# Side-chain substitutions in a nanobody against a DinB-like protein

Our target was a DinB-like domain-containing protein from Chloroflexota: MPRLPDDVVPVFERFVRGPSVVREAVNGVGPAAISRPGKGGWSIRDVLVHLSDAELVRATRFRLILAEDEPAIFGFEEDRWKRKLQYLWRSPEAALALFDALRFTSAELLRQFDAKAWDRAGIHESEGPLSVRELLVRGADHAELHADQIRELRRQLEPPPG

Our starting nanobody, numbered sequentially rather than by an antibody scheme, was: QWQLVESGGGLVQAGGSLRLSCTASGRDIEDFNVGWYRQTAGNEREWVAYIFSDDNAFYADSVKGRFTISRDNAKNTVYLQMNSLKPEDTAVYYCAAKDIWRYWNSRGLRPISWGQGTPVTVSS

This is the structural model for those sequences.
């Protein structure tokens, strides 16, 4: 039976917990607060939709790198996607559901591979190779970073006392 | 103090060889993925070669078969052996080390350490 490399286990556990970390961060946010932009111009809705879109890209990259030999990897610009992909009109609930499903199915997939698969990489023409291992680390950090962003936005948007 | 220092650059005739070194101090190079990048005037840095902490190595198409990246953890050094050099290989060569267990540092920036660069000139 394949098993995760020992050095991957701690970050894999962080990756798997990403959905609960995000949902805990957003729990209790009301409809008015979820759409209000913070100081940086992003709302909680924007962050949630970005999480799902970025995870769609990540989930696709995992599959390409595991199934293809050194596939081409293309980046995306976050602010451009926010503007062009209509984040203002997107459902936070659908975004959360998609993020959960992508993260769960990616984790399920990754458990099926032995140690040598974790060193497979795709190639970004300007930045170089991106391995499965690096994708995992990015995923774990990304969810935690954006959960922190959501908590900060909530603090900025809390009503004044009295 | 953590540092990366490149060495081994210089002037060489086309068809010649050079070996670049990237030596770390303050941290163990084995804890990083290390890449070589190059930059010509007026252009962005471009990836050349990359070695993962497990010694798996990758190369840009323009250098495959001519350049070899390797790691010597005992010397805390990553090498770039450059053979069959061409005038278009003329550039400043930089090494960069990327942490294997964090993509973002506590300040929200990528934890990439860069050397100062070593110039390589390939004459015809």
């Amino acid at each position: 039976m394949p098993r995760l490399p020992d050095d991957v286990v701690p970050v894999f556990e962080r990756f798997v917990r990403g959905p609960s970390v995000v949902r805990e961060a957003v729990n209790g946010v009301g409809p008015a607060a979820i759409s209000r932009p913070g100081k940086g111009g992003w709302s909680i809705r924007d962050v949630l939709v970005h999480l799902s879109d970025a995870e769609l890209v990540r989930a696709t990259r995992f599959r390409l790198i595991l199934a293809e030999d050194e596939p081409a990897i293309f980046g995306f610009e976050e602010d451009r996607w926010k503007r062009k992909l209509q984040y203002l009109w997107r459902s936070p609930e659908a975004a959360l559901a998609l993020f959960d499903a992508l993260r769960f199915t990616s984790a399920e997939l990754l458990r099926q591979f032995d140690a040598k698969a974790w060193d497979r990489a795709g190639i970004h023409e300007s930045e170089g190779p991106l391995s499965v291992r690096e994708l995992l680390v990015r995923g774990a950090d990304h969810a935690e970073l954006h959960a922190d962003q959501i908590r900060e936005l909530r603090r900025q948007l809390e009503p004044p006392p009295g | 103090q953590w540092q990366l220092v490149e060495s081994g650059g210089g002037l060489v005739q086309a068809g010649g060889s050079l070996r670049l070194s990237c030596t770390a101090s303050g941290r163990d190079i084995e804890d990083f993925n290390v890449g070589w990048y190059r930059q010509t005037a007026g252009n962005e840095r471009e990836w050349v070669a990359y070695i993962f902490s497990d010694d798996n190595a990758f190369y840009a198409d323009s250098v495959k078969g001519r350049f070899t990246i390797s790691r010597d953890n005992a010397k805390n050094t990553v090498y770039l052996q450059m053979n069959s050099l061409k005038p278009e290989d003329t550039a400043v060569y930089y090494c960069a080390a990327k942490d294997i267990w964090r993509y973002w540092n506590s300040r929200g920036l990528r934890p990439i350490s860069w050397g100062q660069g070593t110039p390589v000139t390939v004459s015809s």

Every structure and every effect on binding described here was predicted by computer, and none was measured.

## Mutant 1

We began in the binder's CDR3 with Trp101 to Tyr, Tyr103 to Arg and Arg110 to Thr. Trp101 had rested on target Asp7, Tyr103 had lain against target Arg138, and Arg110 had formed a salt bridge with target Glu127.

In our computational screen, these substitutions were predicted to weaken binding. No reliable pose emerged, so we could not say which contact mattered.

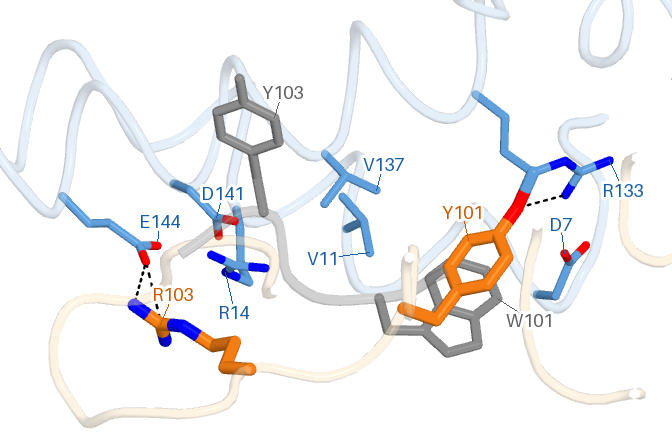
Trp101 to Tyr and Tyr103 to Arg near target Asp7, Arg133 and Asp141, with old side chains gray, new ones orange and target residues blue. The close-ups each come from a single predicted structure, whose polar contacts are dashed; the text follows the consensus of the predictions, so the two can differ.

## Mutant 2

Next came Trp101 to Tyr and Tyr103 to Arg alone, replacing the same rings on target Asp7 and Arg138.

This pair was likely a setback, and its placement was uncertain. Since binder Arg110 was intact, losing that side chain was probably not the whole explanation for the first mutant.

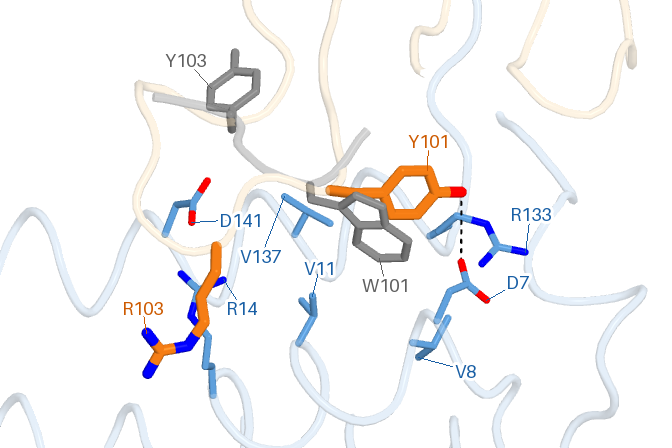
Trp101 to Tyr and Tyr103 to Arg beside target Asp7, Val11 and Asp141.

## Mutant 3

In CDR2, we had Tyr50 to Trp, Phe52 to Ser and Asp54 to Ser. Both original rings had touched target Pro129 and Glu134, while Asp54 had sat near the like-charged target Asp119.

We noted this one as probably a worse binder. With no dependable structure, disturbed packing around target Pro129 was only a guess.

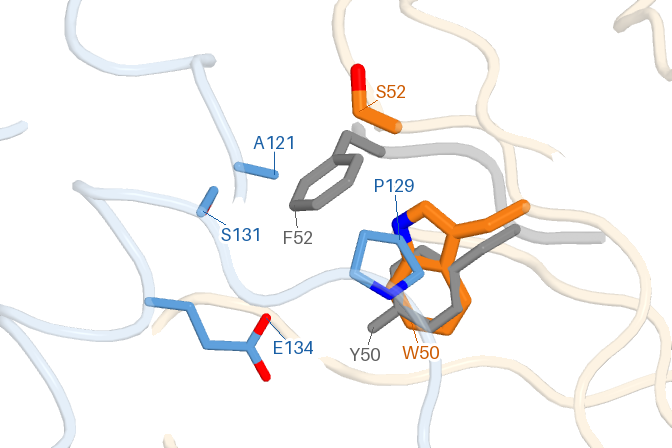
Tyr50 to Trp and Phe52 to Ser around target Ala121, Pro129, Ser131 and Glu134.

## Mutant 4

Tyr50 to Leu and Trp101 to Pro replaced a hydrogen-bond partner of target Glu134 and the ring on target Asp7.

Here was the call: predicted binding was sharply down. The complex could not be modelled with confidence. Proline restricts the backbone and might have distorted CDR3, but we never saw it alone.

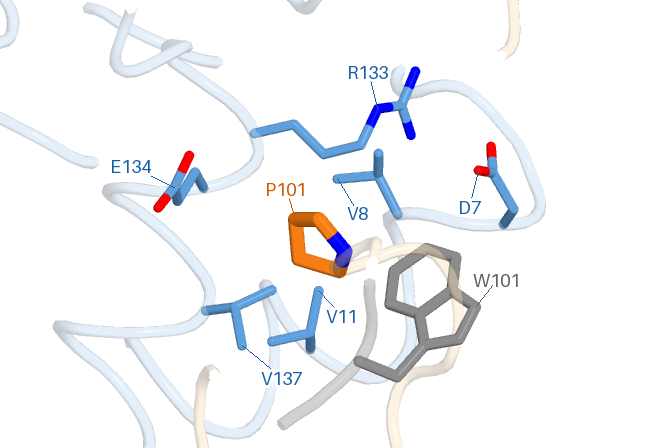
Trp101 to Pro near target Asp7, Val11, Arg133 and Val137.

## Mutant 5

Then came Phe52 to Asp, Phe58 to Arg and Tyr103 to Arg. Both phenylalanines had covered target Pro129, Phe58 had also reached target Glu70 and Ala121, and Tyr103 had met target Arg138.

This binder was a weaker predicted hit than the parent sequence. We had no trustworthy pose, though charges would plausibly fit poorly against proline and alanine.

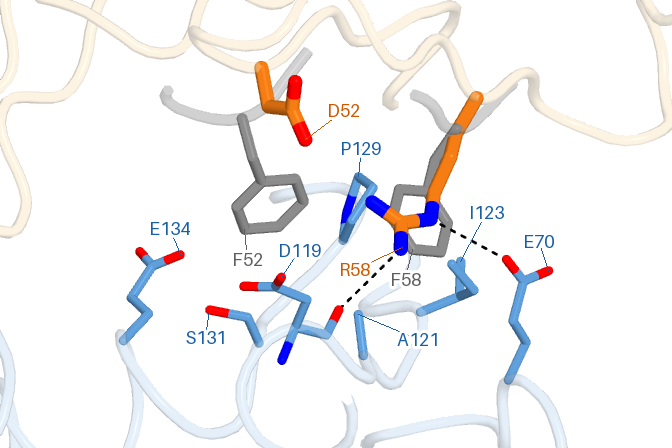
Phe58 to Arg and Phe52 to Asp near target Glu70, Ala121 and Pro129.

## Mutant 6

Asn33 to Arg, in CDR1, accompanied Trp101 to Tyr and Tyr103 to Phe. Asn33 had hydrogen-bonded to target Glu134, and the two rings had leaned on target Asp7 and Arg138.

When these entered the parent sequence, computed binding was greatly weakened. The geometry was too uncertain to explain why, but offering arginine near a glutamate was evidently no guarantee.

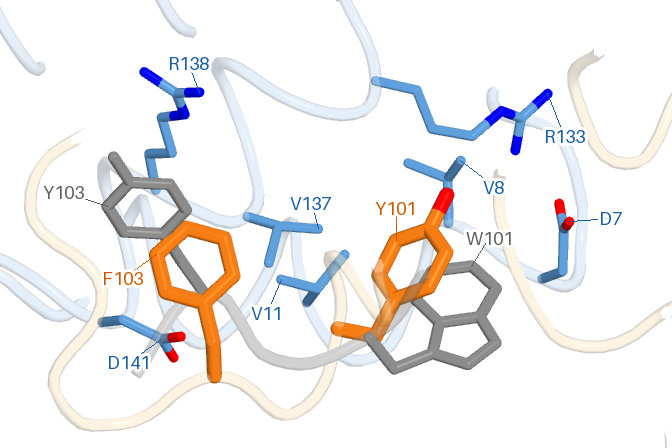
Tyr103 to Phe and Trp101 to Tyr, laid onto the parent's pose, near target Asp7, Arg138 and Asp141.

## Mutant 7

Here the substitutions were Arg102 to Lys and Tyr103 to Thr. Arg102 had been near the like-charged target Arg14. Tyr103, besides touching target Arg138, had hydrogen-bonded through its backbone to target Asp141.

Our screen predicted weaker binding, without settling on a pose. Lysine kept the positive charge and threonine offered less surface, so packing may have been lost with no repulsion relieved.

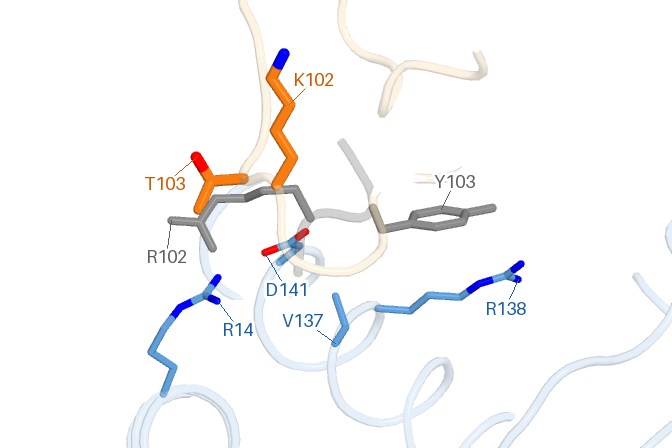
Tyr103 to Thr and Arg102 to Lys, laid onto the parent's pose, near target Arg14, Arg138 and Asp141.

## Mutant 8

We then had Tyr50 to Ile, Tyr103 to Trp and Trp104 to Asn. On the target, Tyr50 had contacted Pro129 and Glu134, Tyr103 had contacted Arg138 and Asp141, and Trp104 had contacted Asp141 and Leu145.

The set was likely a wash, so the starting design remained our parent sequence. Ile50 still covered target Pro129, Trp103 found target Val137, and Asn104 had no stable partner. Binder Lys98 gained a salt bridge to target Glu134 as other contacts there disappeared. Gains and losses apparently balanced.

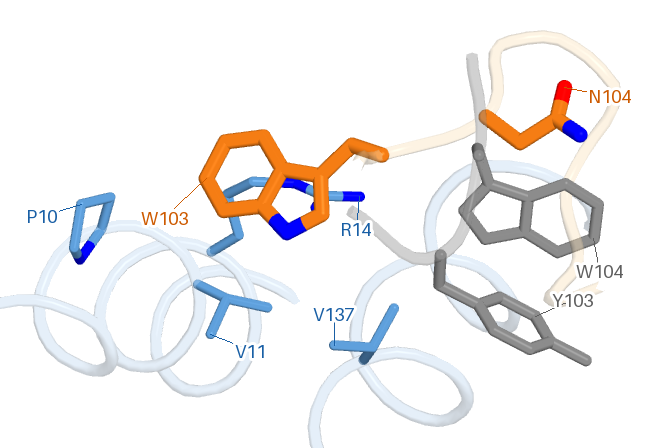
Tyr103 to Trp and Trp104 to Asn, with the parent laid onto the new pose, near target Val11, Arg14 and Val137.

## Mutant 9

Asn33 to Tyr came with Trp101 to Tyr. As before, Asn33 had bonded to target Glu134, and Trp101 had touched only target Asp7.

This pair was likely a large improvement, and it became the parent sequence. The pose shifted. Tyr33 hydrogen-bonded to target Ser131 and Asp119 and lay against Glu134. Tyr101 hydrogen-bonded to target Asp7 and Arg133 while covering Val11 and Val137. Binder Lys98 and Ile100 also engaged target Glu134, although binder Tyr37 and Tyr50 lost hydrogen bonds.

Tyrosine, a ring with a polar tip, plausibly suited these mixed surfaces. Neither substitution could claim sole credit, and Tyr101 had already appeared in losing combinations.

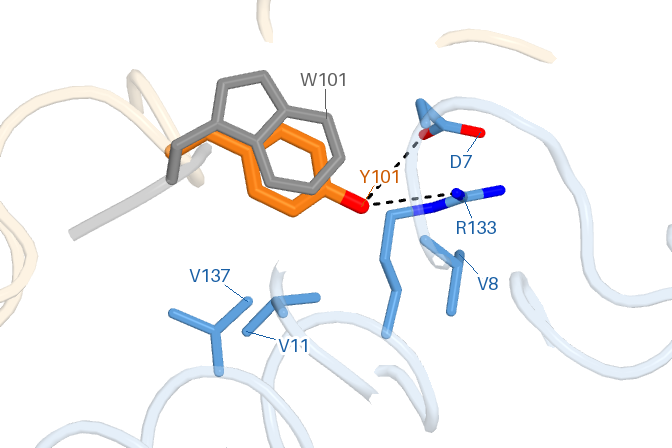
Trp101 to Tyr among target Asp7, Val8, Val11, Arg133 and Val137.

## Mutant 10

On this new parent came Phe52 to Met, Asn56 to Tyr and Arg107 to Trp. Phe52 had covered target Ala121, Pro129 and Ser131, Asn56 had grazed target Asp119, and Arg107 had rested on target Leu145.

We marked it as probably a much worse binder. No convincing pose was available. Flexible methionine may have been a poor stand-in for a flat ring, or the added bulk elsewhere may have interfered.

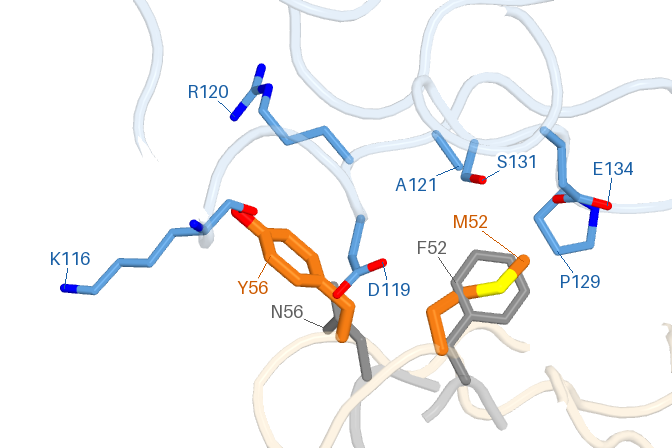
Phe52 to Met and Asn56 to Tyr near target Asp119, Ala121 and Pro129.

## Mutant 11

Phe52 to Asn, Asn56 to Leu and Asn105 to Tyr replaced that same ring and two residues that had only brushed target Asp119 and Leu145, respectively.

The call this time was that expected binding fell steeply. Again we lacked a credible structure, although losing binder Phe52 had become a recurring feature of predicted setbacks.

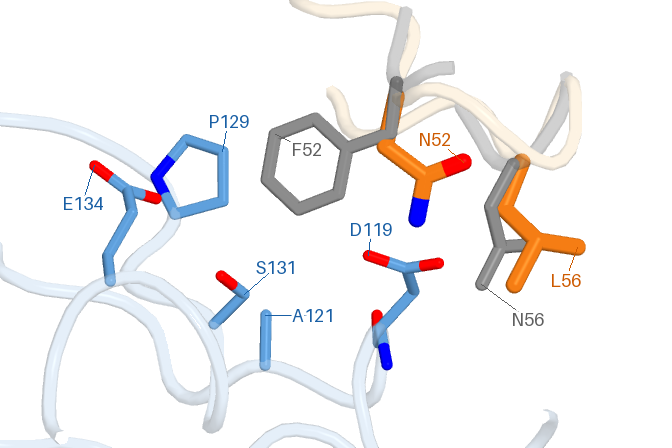
Phe52 to Asn and Asn56 to Leu, laid onto the parent's pose, near target Asp119, Ala121 and Pro129.

## Mutant 12

Next were Phe52 to Trp, Tyr101 to Val and Leu109 to Val. Phe52 had sat over target Pro129, Tyr101 had spanned target Asp7, Val11, Arg133 and Val137, and Leu109 had made no lasting contact.

The result was a weaker computed hit than the parent sequence. Trp52 kept the old packing and added target Asp119, but Val101 scarcely reached target Asp7, and binder Tyr33 lost its packing. Shortening residue 101 seemed the likeliest cost, despite a new salt bridge from binder Arg107 to target Asp148.

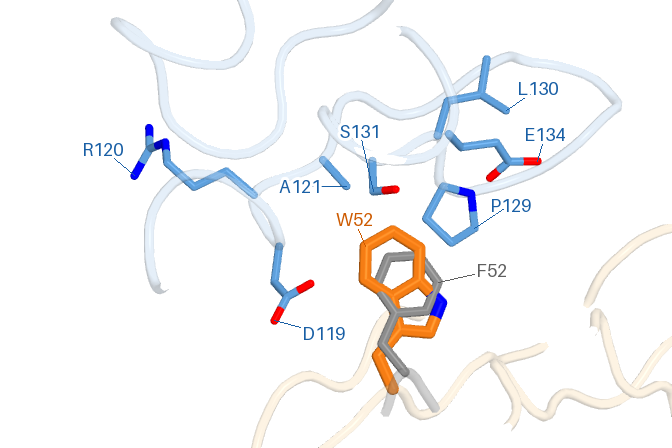
Phe52 to Trp beside target Asp119, Ala121, Pro129 and Ser131.

## Mutant 13

Then we had Asp54 to Ser, Asn56 to Lys and Tyr103 to Arg. Asp54 had pressed against target Asp119, acid against acid. Asn56 had skimmed that same residue, and Tyr103 had only lightly touched target Asp141.

When these were introduced, modelled binding improved, and all three were carried forward. Ser54 hydrogen-bonded to target Asp119, replacing a bond from binder Tyr33, and Lys56 packed alongside. Arg103 hovered at the edge of target Asp141, Glu144, Leu145 and Asp148.

Better charge matching was a reasonable inference, though no new salt bridge appeared. Ser54 and Arg103 had both featured in earlier losses, so context probably mattered.

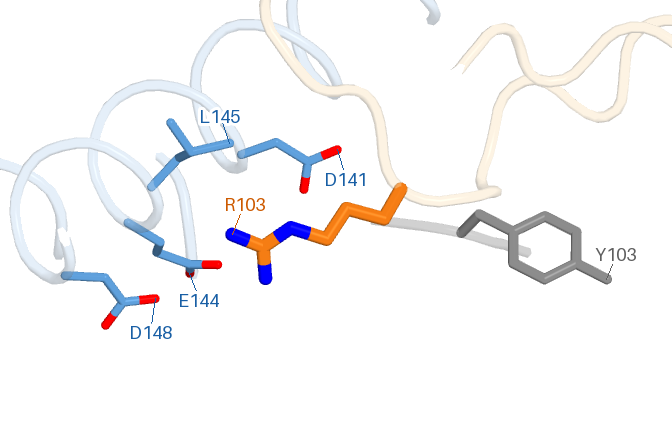
Tyr103 to Arg near target Asp141, Glu144, Leu145 and Asp148.

## Mutant 14

Phe58 to Leu and Ile100 to Val trimmed two hydrophobic side chains. Phe58 had covered target Glu70, Ala121 and Pro129, and Ile100 had lain against target Arg133 and Glu134.

In our screen, this was predicted to weaken binding greatly. Val100 kept its partners, but Leu58 lost target Ala121, as did binder Phe52. Framework Trp47 also lost contacts with target Glu125 and Glu127. Despite new polar contacts elsewhere, this suggested that Phe58 had supported a whole aromatic cluster, although it was not changed alone.

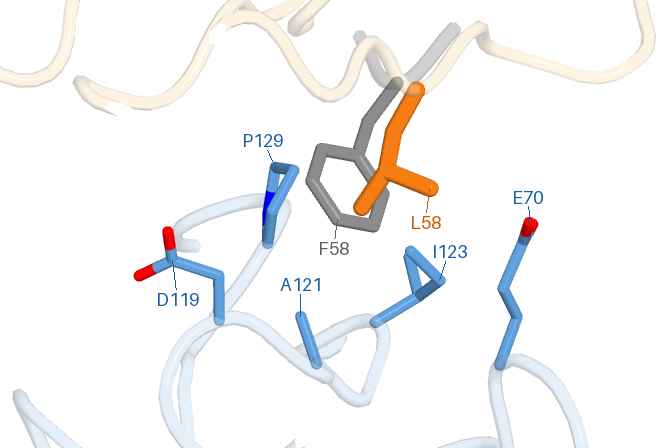
Phe58 to Leu beside target Glu70, Ala121 and Pro129.

## Mutant 15

Ser54 to Tyr and Arg103 to Glu replaced the hydrogen-bond partner of target Asp119 and the positive charge near target Asp141, Glu144 and Asp148.

These were likely a step backward. Tyr54 lay against target Ala115 and Lys116 instead, while binder Tyr33 and Ser53 took up bonds to target Asp119. Glu103 found no steady partner, perhaps repelled by the acidic helix, and binder Phe52 again lost target Ala121.

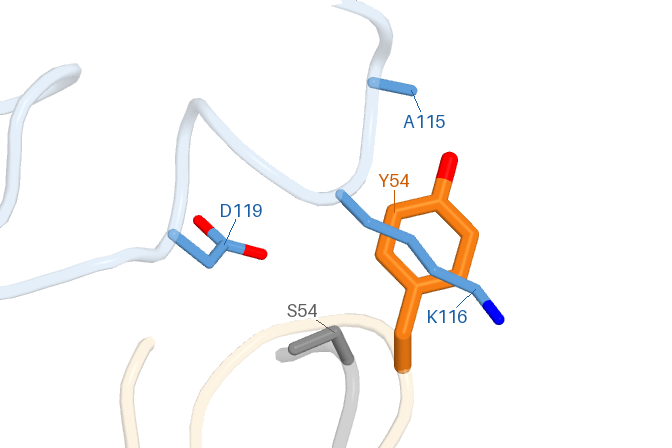
Ser54 to Tyr near target Ala115, Lys116 and Asp119.

## Mutant 16

Trp104 to Ala came with Arg110 to Ser. Trp104 had rested on target Arg138 and bonded through its backbone to target Asp141, while Arg110 had paired with target Glu127.

We put this down as probably a neutral change, and kept the parent sequence. Ala104 preserved the backbone bond, while Ser110 merely brushed target Glu134 and Arg138. The large ring and the salt bridge therefore seemed dispensable, at least when removed together.

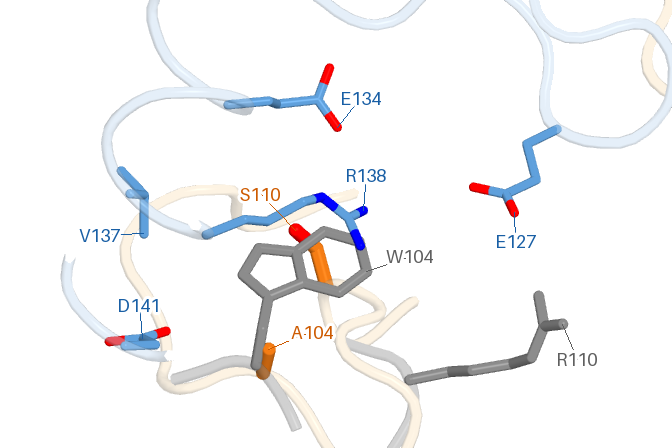
Trp104 to Ala and Arg110 to Ser near target Glu127, Arg138 and Asp141.

## What the predictions favored

Our best design was mutant 13, predicted to bind far better than the start. It carried Asn33 to Tyr, Asp54 to Ser, Asn56 to Lys, Trp101 to Tyr and Tyr103 to Arg.

Its sequence was: QWQLVESGGGLVQAGGSLRLSCTASGRDIEDFYVGWYRQTAGNEREWVAYIFSSDKAFYADSVKGRFTISRDNAKNTVYLQMNSLKPEDTAVYYCAAKDIYRRWNSRGLRPISWGQGTPVTVSS

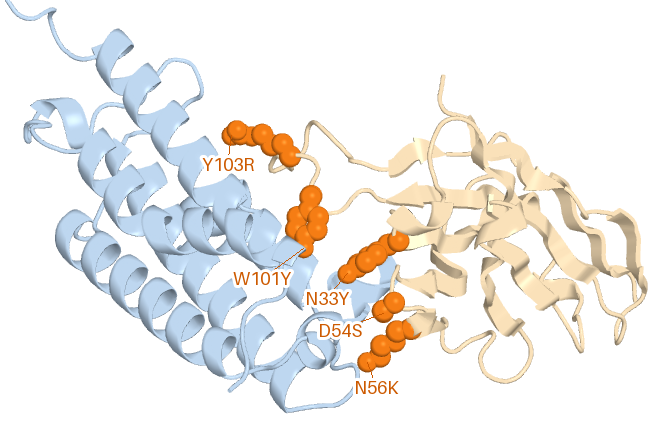
The whole final complex, with the target pale blue, the binder pale orange and side chains differing from the start as orange spheres.

So what did this target want? The final interface was confidently modelled, but substitutions always came in groups, so the lessons for single positions remained inferences.

First, the predictions favored hydrophobic cover around target Pro129, from binder Trp47, Tyr50, Phe52 and Phe58. Position 50 accepted isoleucine in one combination, whereas every mutant replacing either phenylalanine fared worse.

Second, they favored tyrosines together at binder positions 33 and 101, combining packing with hydrogen bonds to target Ser131 and Asp7. Binder Lys98 and Ile100 added a salt bridge and packing at target Glu134.

Third, they favored a small hydrogen-bond donor at binder position 54 and positive side chains at 56 and 103, facing acidic patches. The binder's side chains at 104 and 110 looked negotiable. The things to avoid, by these predictions, were acids at 54 or 103, small residues at 101, and giving up the rings at 52 and 58.